The target is a polysaccharide deacetylase family protein from Acidimicrobiia, possibly a single domain of it.

Target sequence: MYLTFDDGPHPVYTPQVLEVLSRHGARGTFFVIGSLAEQYPGIIQRINAEGHTVANHTWNHEALAGLPQEVFDDTVGRTQELLGARAASCLRPPYGSIDAFTRDWAAHHGLDIALWDVDPADWRRPPAAEIAQHIVDHARDGAVVLLHDGGGDRTQTVLALEAALQPLVASGFRFEPLCR

Starting binder sequence: MNNLELMAEVVELLKETGDYEEARDFLDDVAEREAGDEVARYYVAQHRKMLEDARRDGMSADEYADMLNI

Predicted complex (target, then binder):
């Protein structure tokens, strides 16, 4: 399975997510906002050092559909340049907002577009048990799980991650980075 | 005004008023004020479209504010 986290790095929630992943021997992929990655380079370093991947989530969380090339270079291009050798070769468009130009631009720059299969809607902040149960109920080989470690109160996400990983690891699921 | 600043203002308006029209009026004001900034116009236009789609789909203003702030 692939655990993925959008909208970080966050100075509180990203370290809490990393701690939970470490306790369960799980690795994930963090789609980071470029301006936040610039502000928290130590968290980016920790994500990589602990065996996770960092990937592009645009500079300031821009919806990508309908953007012209020069704006694309300023948001997606700028973020990939900032991350440099620490970045995986993938992009998650904010809101899943894509068009034909987004696909062409990504292909020309060697970036895979990463969407998701399992959306527990953790950003709605339901009870942690509900988020965790949704992950467990939809668990399968190759499933890409959408979670968030930034953009708001992610207390339920962190608790849910702990609650889901225990039974899934016990059942023999492995958690590897989505992007390399 | 960058896209995170624009999002923060839209979220604040939606949470304070519960009113899609207040956020729409703000976006229209930004579009007029930033008419000479091509990049800002694209971001405002996208926020305008996303807001209208959420309203048509019956999403509450509070729910949209939480989704936008992710």
């Amino acid at each position: 399975m692939y655990l993925t986290f959008d909208d970080g790095p966050h100075p509180v929630y990203t370290p809490q997510v990393l701690e939970v992943l470490s306790r369960h021997g799980a690795r994930g992929t963090f789609f980071v906002i470029g301006s936040l990655a610039e502000q928290y380079p130590g968290i980016i370093q920790r994500i990589n050092a602990e065996g996770h991947t960092v990937a592009n989530h645009t500079w300031n969380h821009e919806a990508l559909a309908g953007l012209p090339q020069e704006v694309f270079d300023d948001t997606v291009g700028r973020t990939q340049e900032l991350l440099g050798a620490r970045a995986a070769s993938c992009l998650r468009p904010p809101y899943g907002s894509i068009d034909a130009f987004t696909r062409d631009w990504a292909a020309h720059h060697g970036l895979d577009i990463a969407l998701w299969d399992v959306d527990p809607a953790d950003w709605r902040r339901p009870p942690a048990a509900e988020i965790a149960q949704h992950i467990v109920d939809h668990a399968r080989d190759g499933a890409v799980v959408l979670l968030h470690d930034g953009g708001g109160d992610r207390t339920q996400t962190v608790l849910a991650l702990e609650a889901a990983l225990q039974p899934l690891v016990a059942s023999g699921f492995r958690f590897e980075p989505l992007c390399r | 005004m960058n896209n995170l600043e624009l999002m923060a203002e839209v979220v604040e308006l939606l949470k304070e008023t519960g009113d899609y029209e207040e956020a729409r009026d703000f976006l229209d004001d930004v579009a007029e004020r930033e008419a000479g900034d091509e990049v800002a116009r694209y971001y405002v236009a996208q926020h305008r479209k996303m807001l209208e789609d959420a309203r048509r789909d019956g999403m509450s203003a509070d729910e949209y504010a939480d989704m936008l702030n992710i």

All structures and binding effects described here are computed, not measured.

## Design 1: L68Y

Is it true that L68Y would impair recognition of the target? Yes, predicted recognition is much poorer. L68, in the binder's fourth helix, hydrogen-bonds through its backbone to target Y95. Tyrosine rests against Y95 but loses that bond, and binder Q46 loses its bond to target A65. The bulky ring may displace the backbone. The starting binder remains the template, the best design so far.

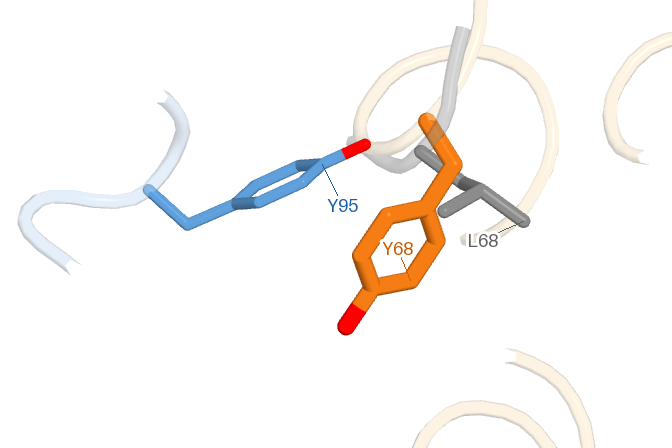
L68Y beside target Y95, with the old side chain gray, the new one orange and target residues blue. Dashes in these pictures mark polar contacts in a single prediction; the description keeps to bonds found in a majority of the models.

## Design 2: M67A

What does M67A do to binding? Nothing notable; predicted binding holds steady. Methionine in the fourth helix lies against target W123, and alanine still reaches it, suggesting that the longer chain adds little. The template keeps M67.

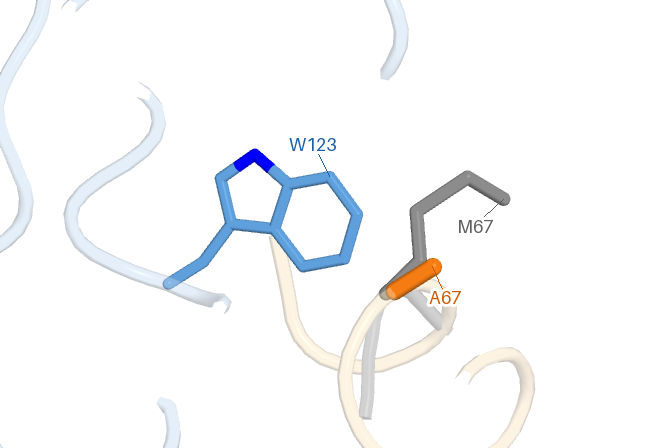
M67A beside target W123.

## Design 3: I70M

How would you characterise the impact of I70M on the bound state? The modelled bound state is stabilised. The binder's last residue keeps its backbone hydrogen bond to target H61 and its packing against Y95 and W123, while giving up H148. No contact is gained, but an unbranched, flexible chain may settle more easily among these rings. This design becomes the template.

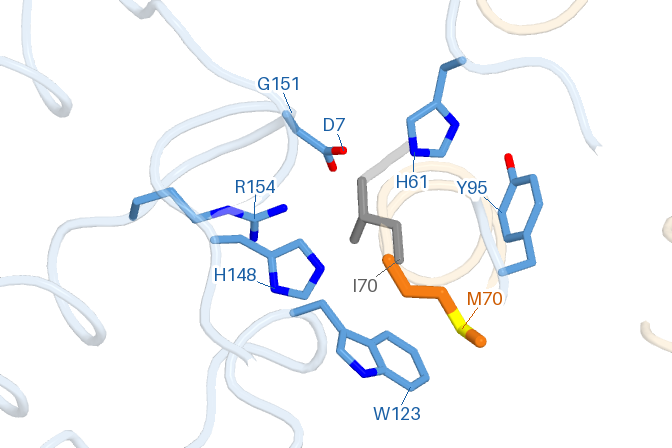
I70M among target H61, Y95, W123 and H148.

## Design 4: M70E

Would the M70E variant bind better or worse than the template? Neither; predicted binding is about the same. Glutamate preserves the bond to target H61 and the contacts with Y95 and W123, although its negative charge lies near target D119. It too has a flexible, unbranched stem, so shape may matter more here than charge. M70 stays.

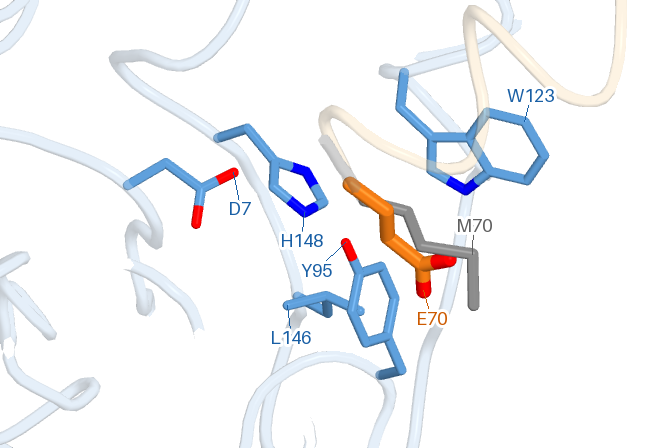
M70E near target D7, Y95, W123 and H148.

## Design 5: L4E

Would L4E leave the binder holding the target any differently? Yes, more weakly, according to the prediction. Both side chains touch target N60 from the first helix, so the contacts alone do not explain the drop. This spot may prefer leucine's nonpolar surface, and the template retains it.

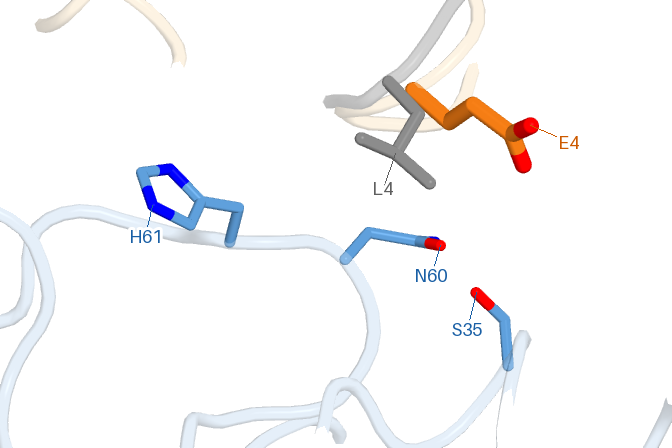
L4E near target S35, N60 and H61.

## Design 6: L68Y with M70

Would L68Y improve recognition now that the template carries M70? No, predicted recognition is again badly impaired. Tyrosine once more trades the backbone hydrogen bond to target Y95 for simple packing. Seeing the same loss in two backgrounds strengthens the inference that this bond matters. L68 stays.

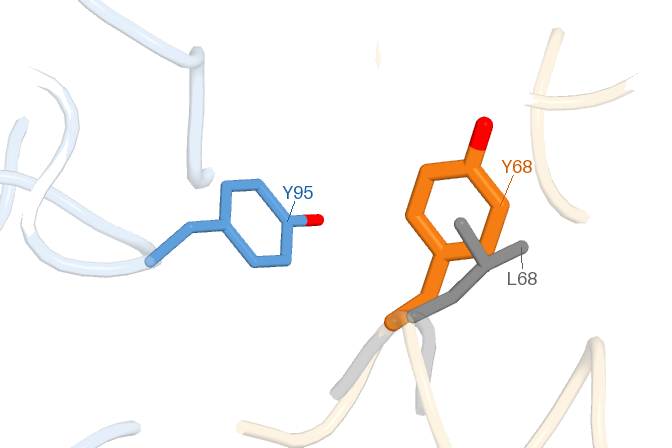
L68Y beside target Y95.

## Design 7: N3W

What does N3W do to binding? It greatly weakens predicted binding. Asparagine in the first helix hydrogen-bonds to the backbones of target N60 and H61. Tryptophan keeps only the H61 bond while spreading over H61, E62, A63 and Y95, and binder Q46 loses its bond to target A63. Broader contact apparently cannot replace well-placed hydrogen bonds, so N3 is kept.

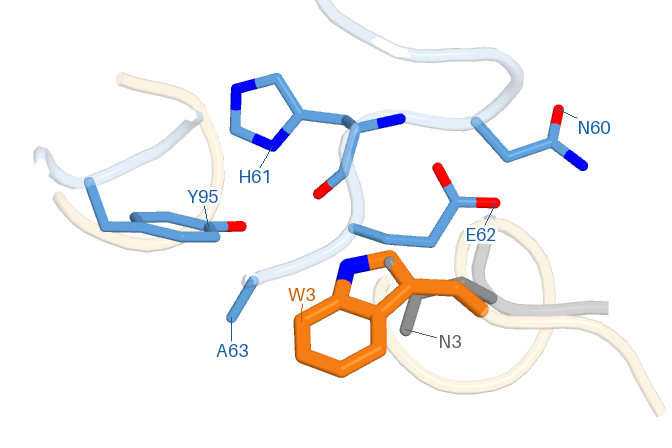
N3W among target N60, H61, E62, A63 and Y95.

## Design 8: N2Y and D66E

How do N2Y and D66E together affect the bound state? It is strongly destabilised in the model. Position 2, just before the first helix, loses touch with target N60. In the fourth helix, E66 keeps aspartate's salt bridge to target R125 but leaves W123, and binder N69 loses its hydrogen bonds to target G151 and R154. The longer acid may shift the helix end, though either substitution could be responsible. Neither is adopted.

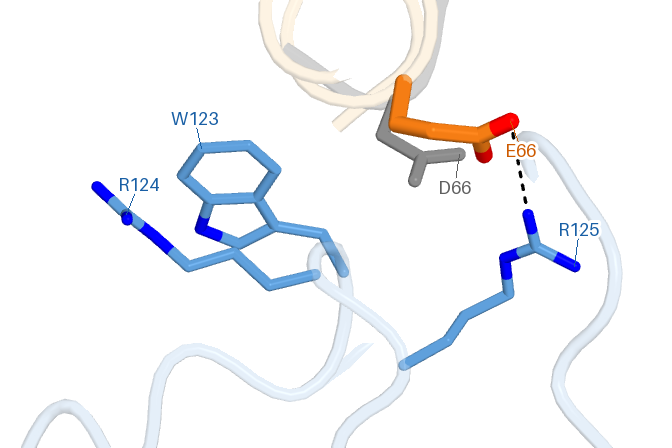
D66E near target W123, R124 and R125.

## Design 9: Y42I

Would the Y42I variant bind better or worse than the template? Better, in the prediction. Isoleucine in the third helix lies against target P68, as tyrosine does. Elsewhere, binder M7 and E63 gain packing on target H61 and R124 respectively, while binder V39 leaves target V71. A compact aliphatic group may fit the proline better and let the binder reseat slightly. I42 joins the template.

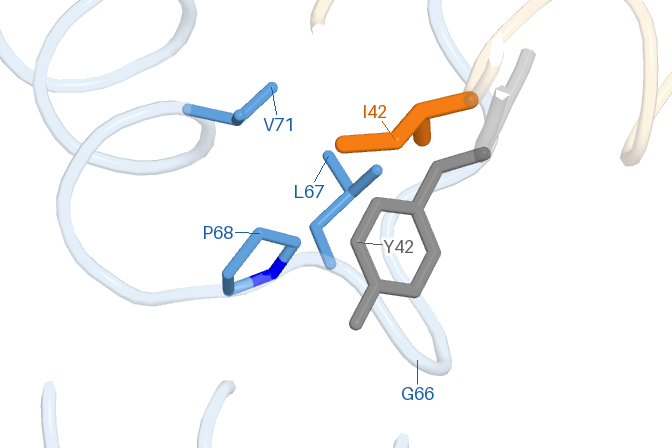
Y42I near target G66, L67, P68 and V71.

## Design 10: N3I and N69E

Would N3I with N69E change how the binder holds the target? Yes, it is predicted to hold more weakly. I3 touches target N60, but its nonpolar side chain cannot make asparagine's two hydrogen bonds. E69, in the fourth helix, gains a salt bridge to target R125 and loses the bond to the G151 backbone. The new charge pair seems not to repay these losses, though the two effects cannot be separated. Both asparagines stay.

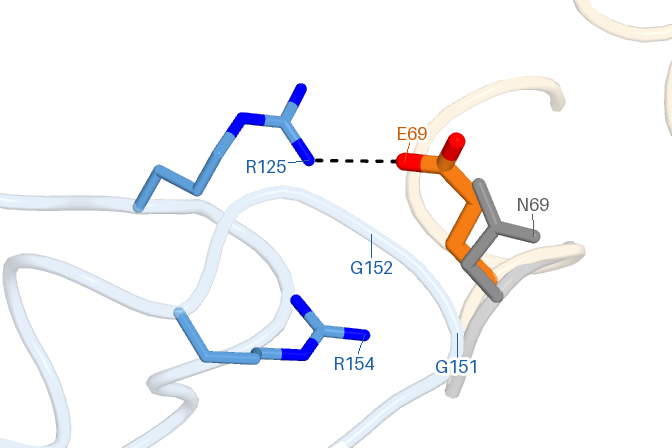
N69E near target R125, G151 and R154.

## Design 11: M67P and L68S

Is it true that M67P with L68S would improve recognition? No, predicted recognition is far worse. Position 67 moves from target W123 to G151. S68 hydrogen-bonds to target D7 and touches W123 and H148, but the backbone bond to Y95 is gone. Binder D66 also switches its salt bridge from target R125 to R154. Proline may distort the helix, although serine could share the blame. The template is unchanged.

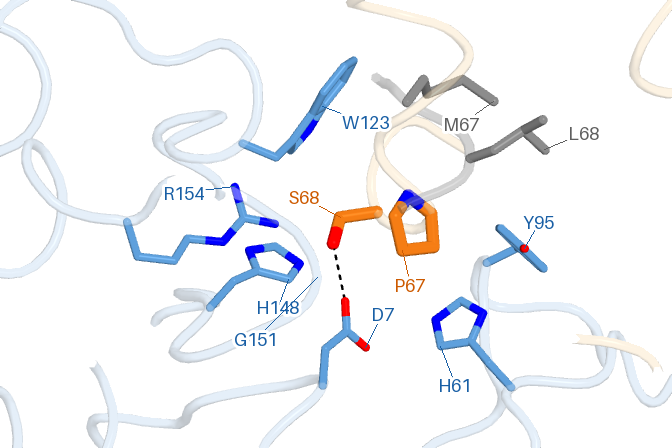
M67P and L68S, with the old binder laid onto the new pose, near target D7, Y95, W123, H148 and G151.

## Design 12: D19E and M67Y

What do D19E and M67Y do to binding? Together they strengthen predicted binding. Loop position 19 has no lasting target contact with either acid. Y67 keeps methionine's contact with target W123 and adds Y95, so one ring engages both aromatics. That is the likelier source of the gain, though it is not tested alone. Both substitutions enter the template.

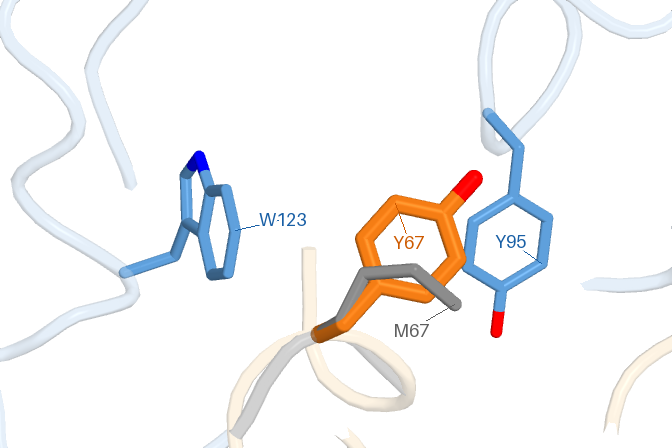
M67Y with target Y95 and W123.

## Design 13: L4A

How would you describe the effect of L4A on the bound state? The computed bound state is destabilised. Alanine still touches target N60, but offers less surface. Taken with L4E, this suggests that the position needs both bulk and nonpolar character. L4 is retained.

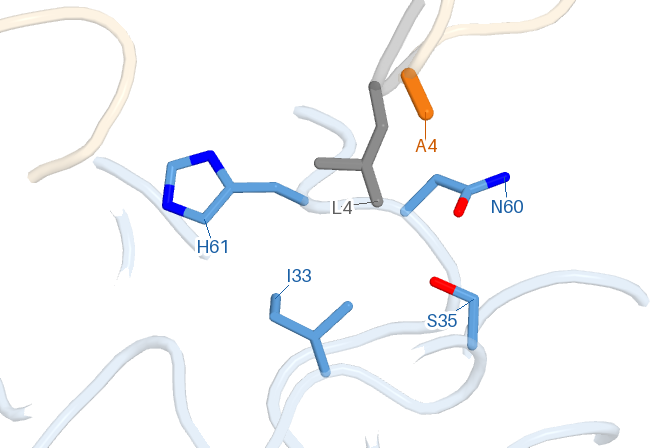
L4A near target I33, S35, N60 and H61.

## Design 14: N2H

Would the N2H variant bind better or worse than the template? Neither; the prediction is about the same. Asparagine and histidine both merely graze target N60, so position 2 appears peripheral in this template. N2 stays.

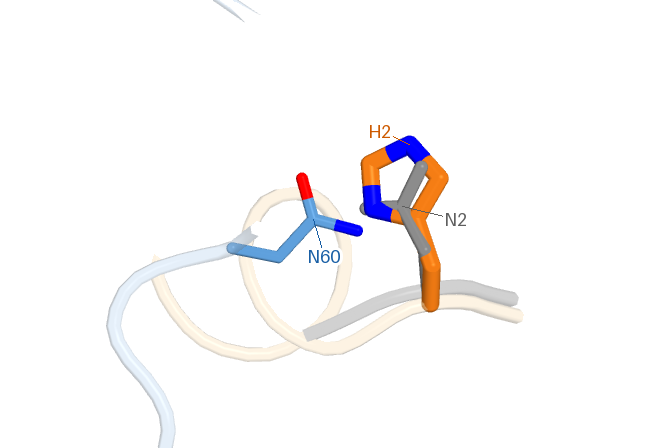
N2H beside target N60.

## Design 15: I42F

Would I42F make any difference to binding? Yes, binding is expected to be weaker. Phenylalanine keeps the contact with target P68 and adds L67, yet the extra contact does not pay off. Both aromatics tried here trail isoleucine, which points to a preference for a smaller aliphatic shape. I42 stays.

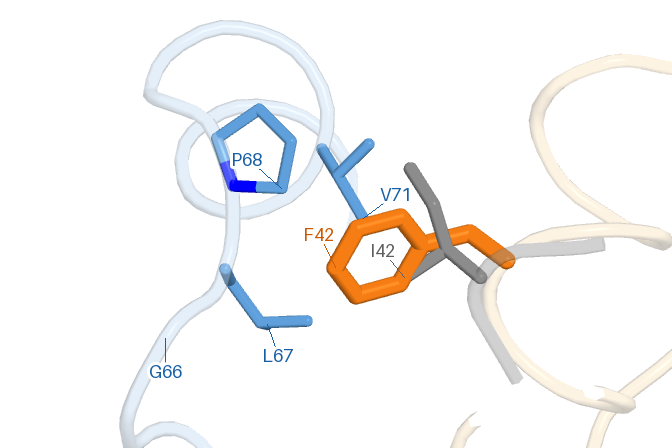
I42F near target G66, L67, P68 and V71.

## Design 16: Q46N and M70I

Is it true that Q46N with M70I would impair recognition? Yes, predicted recognition falls sharply. Q46, in the third helix, hydrogen-bonds to the backbone of target A63, whereas the shorter asparagine only brushes A63, A65 and L67. I70 trades target W116 for H148 and loses the backbone bond to H61, while binder N69 loses its bond to target R154. Design 3 suggests that isoleucine accounts for some of the drop, but the shares are unknown. Neither substitution is kept.

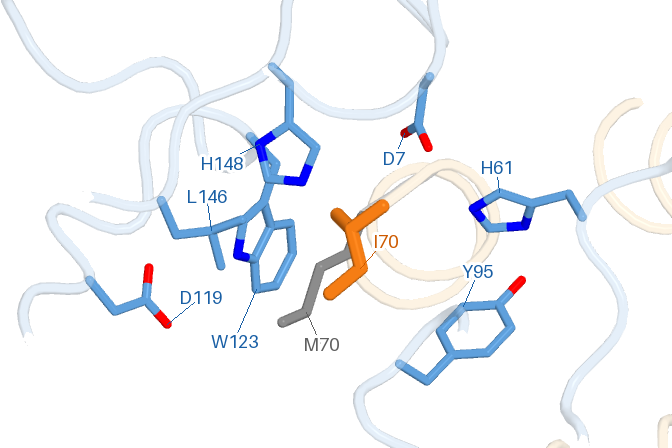
M70I among target H61, Y95, W123 and H148.

## Design 17: D66I and N69Q

What do D66I and N69Q do to binding? They weaken it in the model. I66 still lies against target W123 but has no charge to pair with R125. Q69 keeps the backbone bond to target R154 and loses both the hydrogen bond and the packing with G151. Binder E63 also loses its salt bridge to target R124. Any of these losses could contribute, and the template stands.

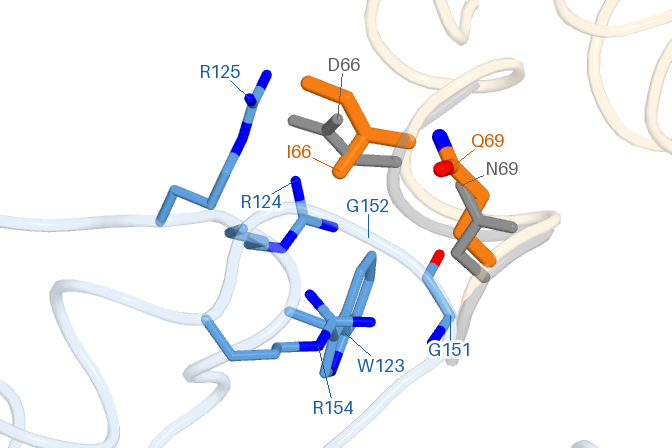
D66I and N69Q near target W123, R124, R125, G151 and R154.

## What the target asks of a binder

The best design overall is design 12, which carries D19E, Y42I, M67Y and I70M. It is predicted to bind far better than the starting binder, with a confidently modelled interface.

Final binder sequence: MNNLELMAEVVELLKETGEYEEARDFLDDVAEREAGDEVARIYVAQHRKMLEDARRDGMSADEYADYLNM

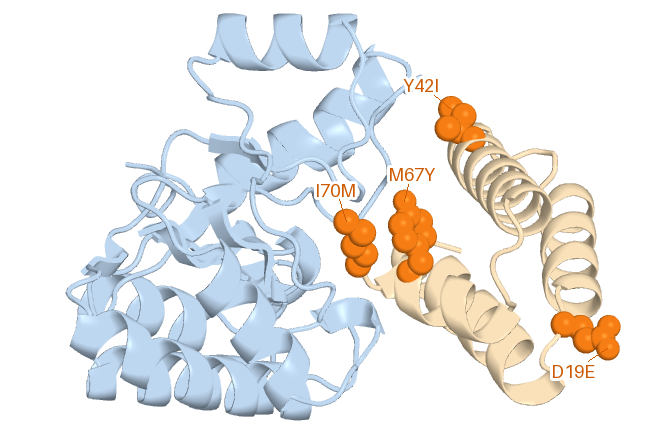
The final complex, with the target pale blue, the binder pale orange and the side chains that differ from the start as orange spheres.

At the binder's C-terminal end, the predictions favor tyrosine at 67, against target Y95 and W123, and a flexible, unbranched side chain at 70. Leucine at 68 preserves the backbone bond to target Y95. Binder E63 and D66 pair with target R124 and R125, while N69 bonds to target G151 and R154, although the evidence for D66 and N69 comes only from paired substitutions.

Along the target loop from N60 to P68, the predictions favor asparagine at binder position 3 and probably glutamine at 46, both bonding to the target backbone. They also favor leucine at 4 and isoleucine at 42 for nonpolar packing.

They argue against large rings at 3, 42 and 68, alanine or glutamate at 4, and proline at 67 combined with serine at 68. Above all, they discourage giving up a well-placed hydrogen bond for broader contact.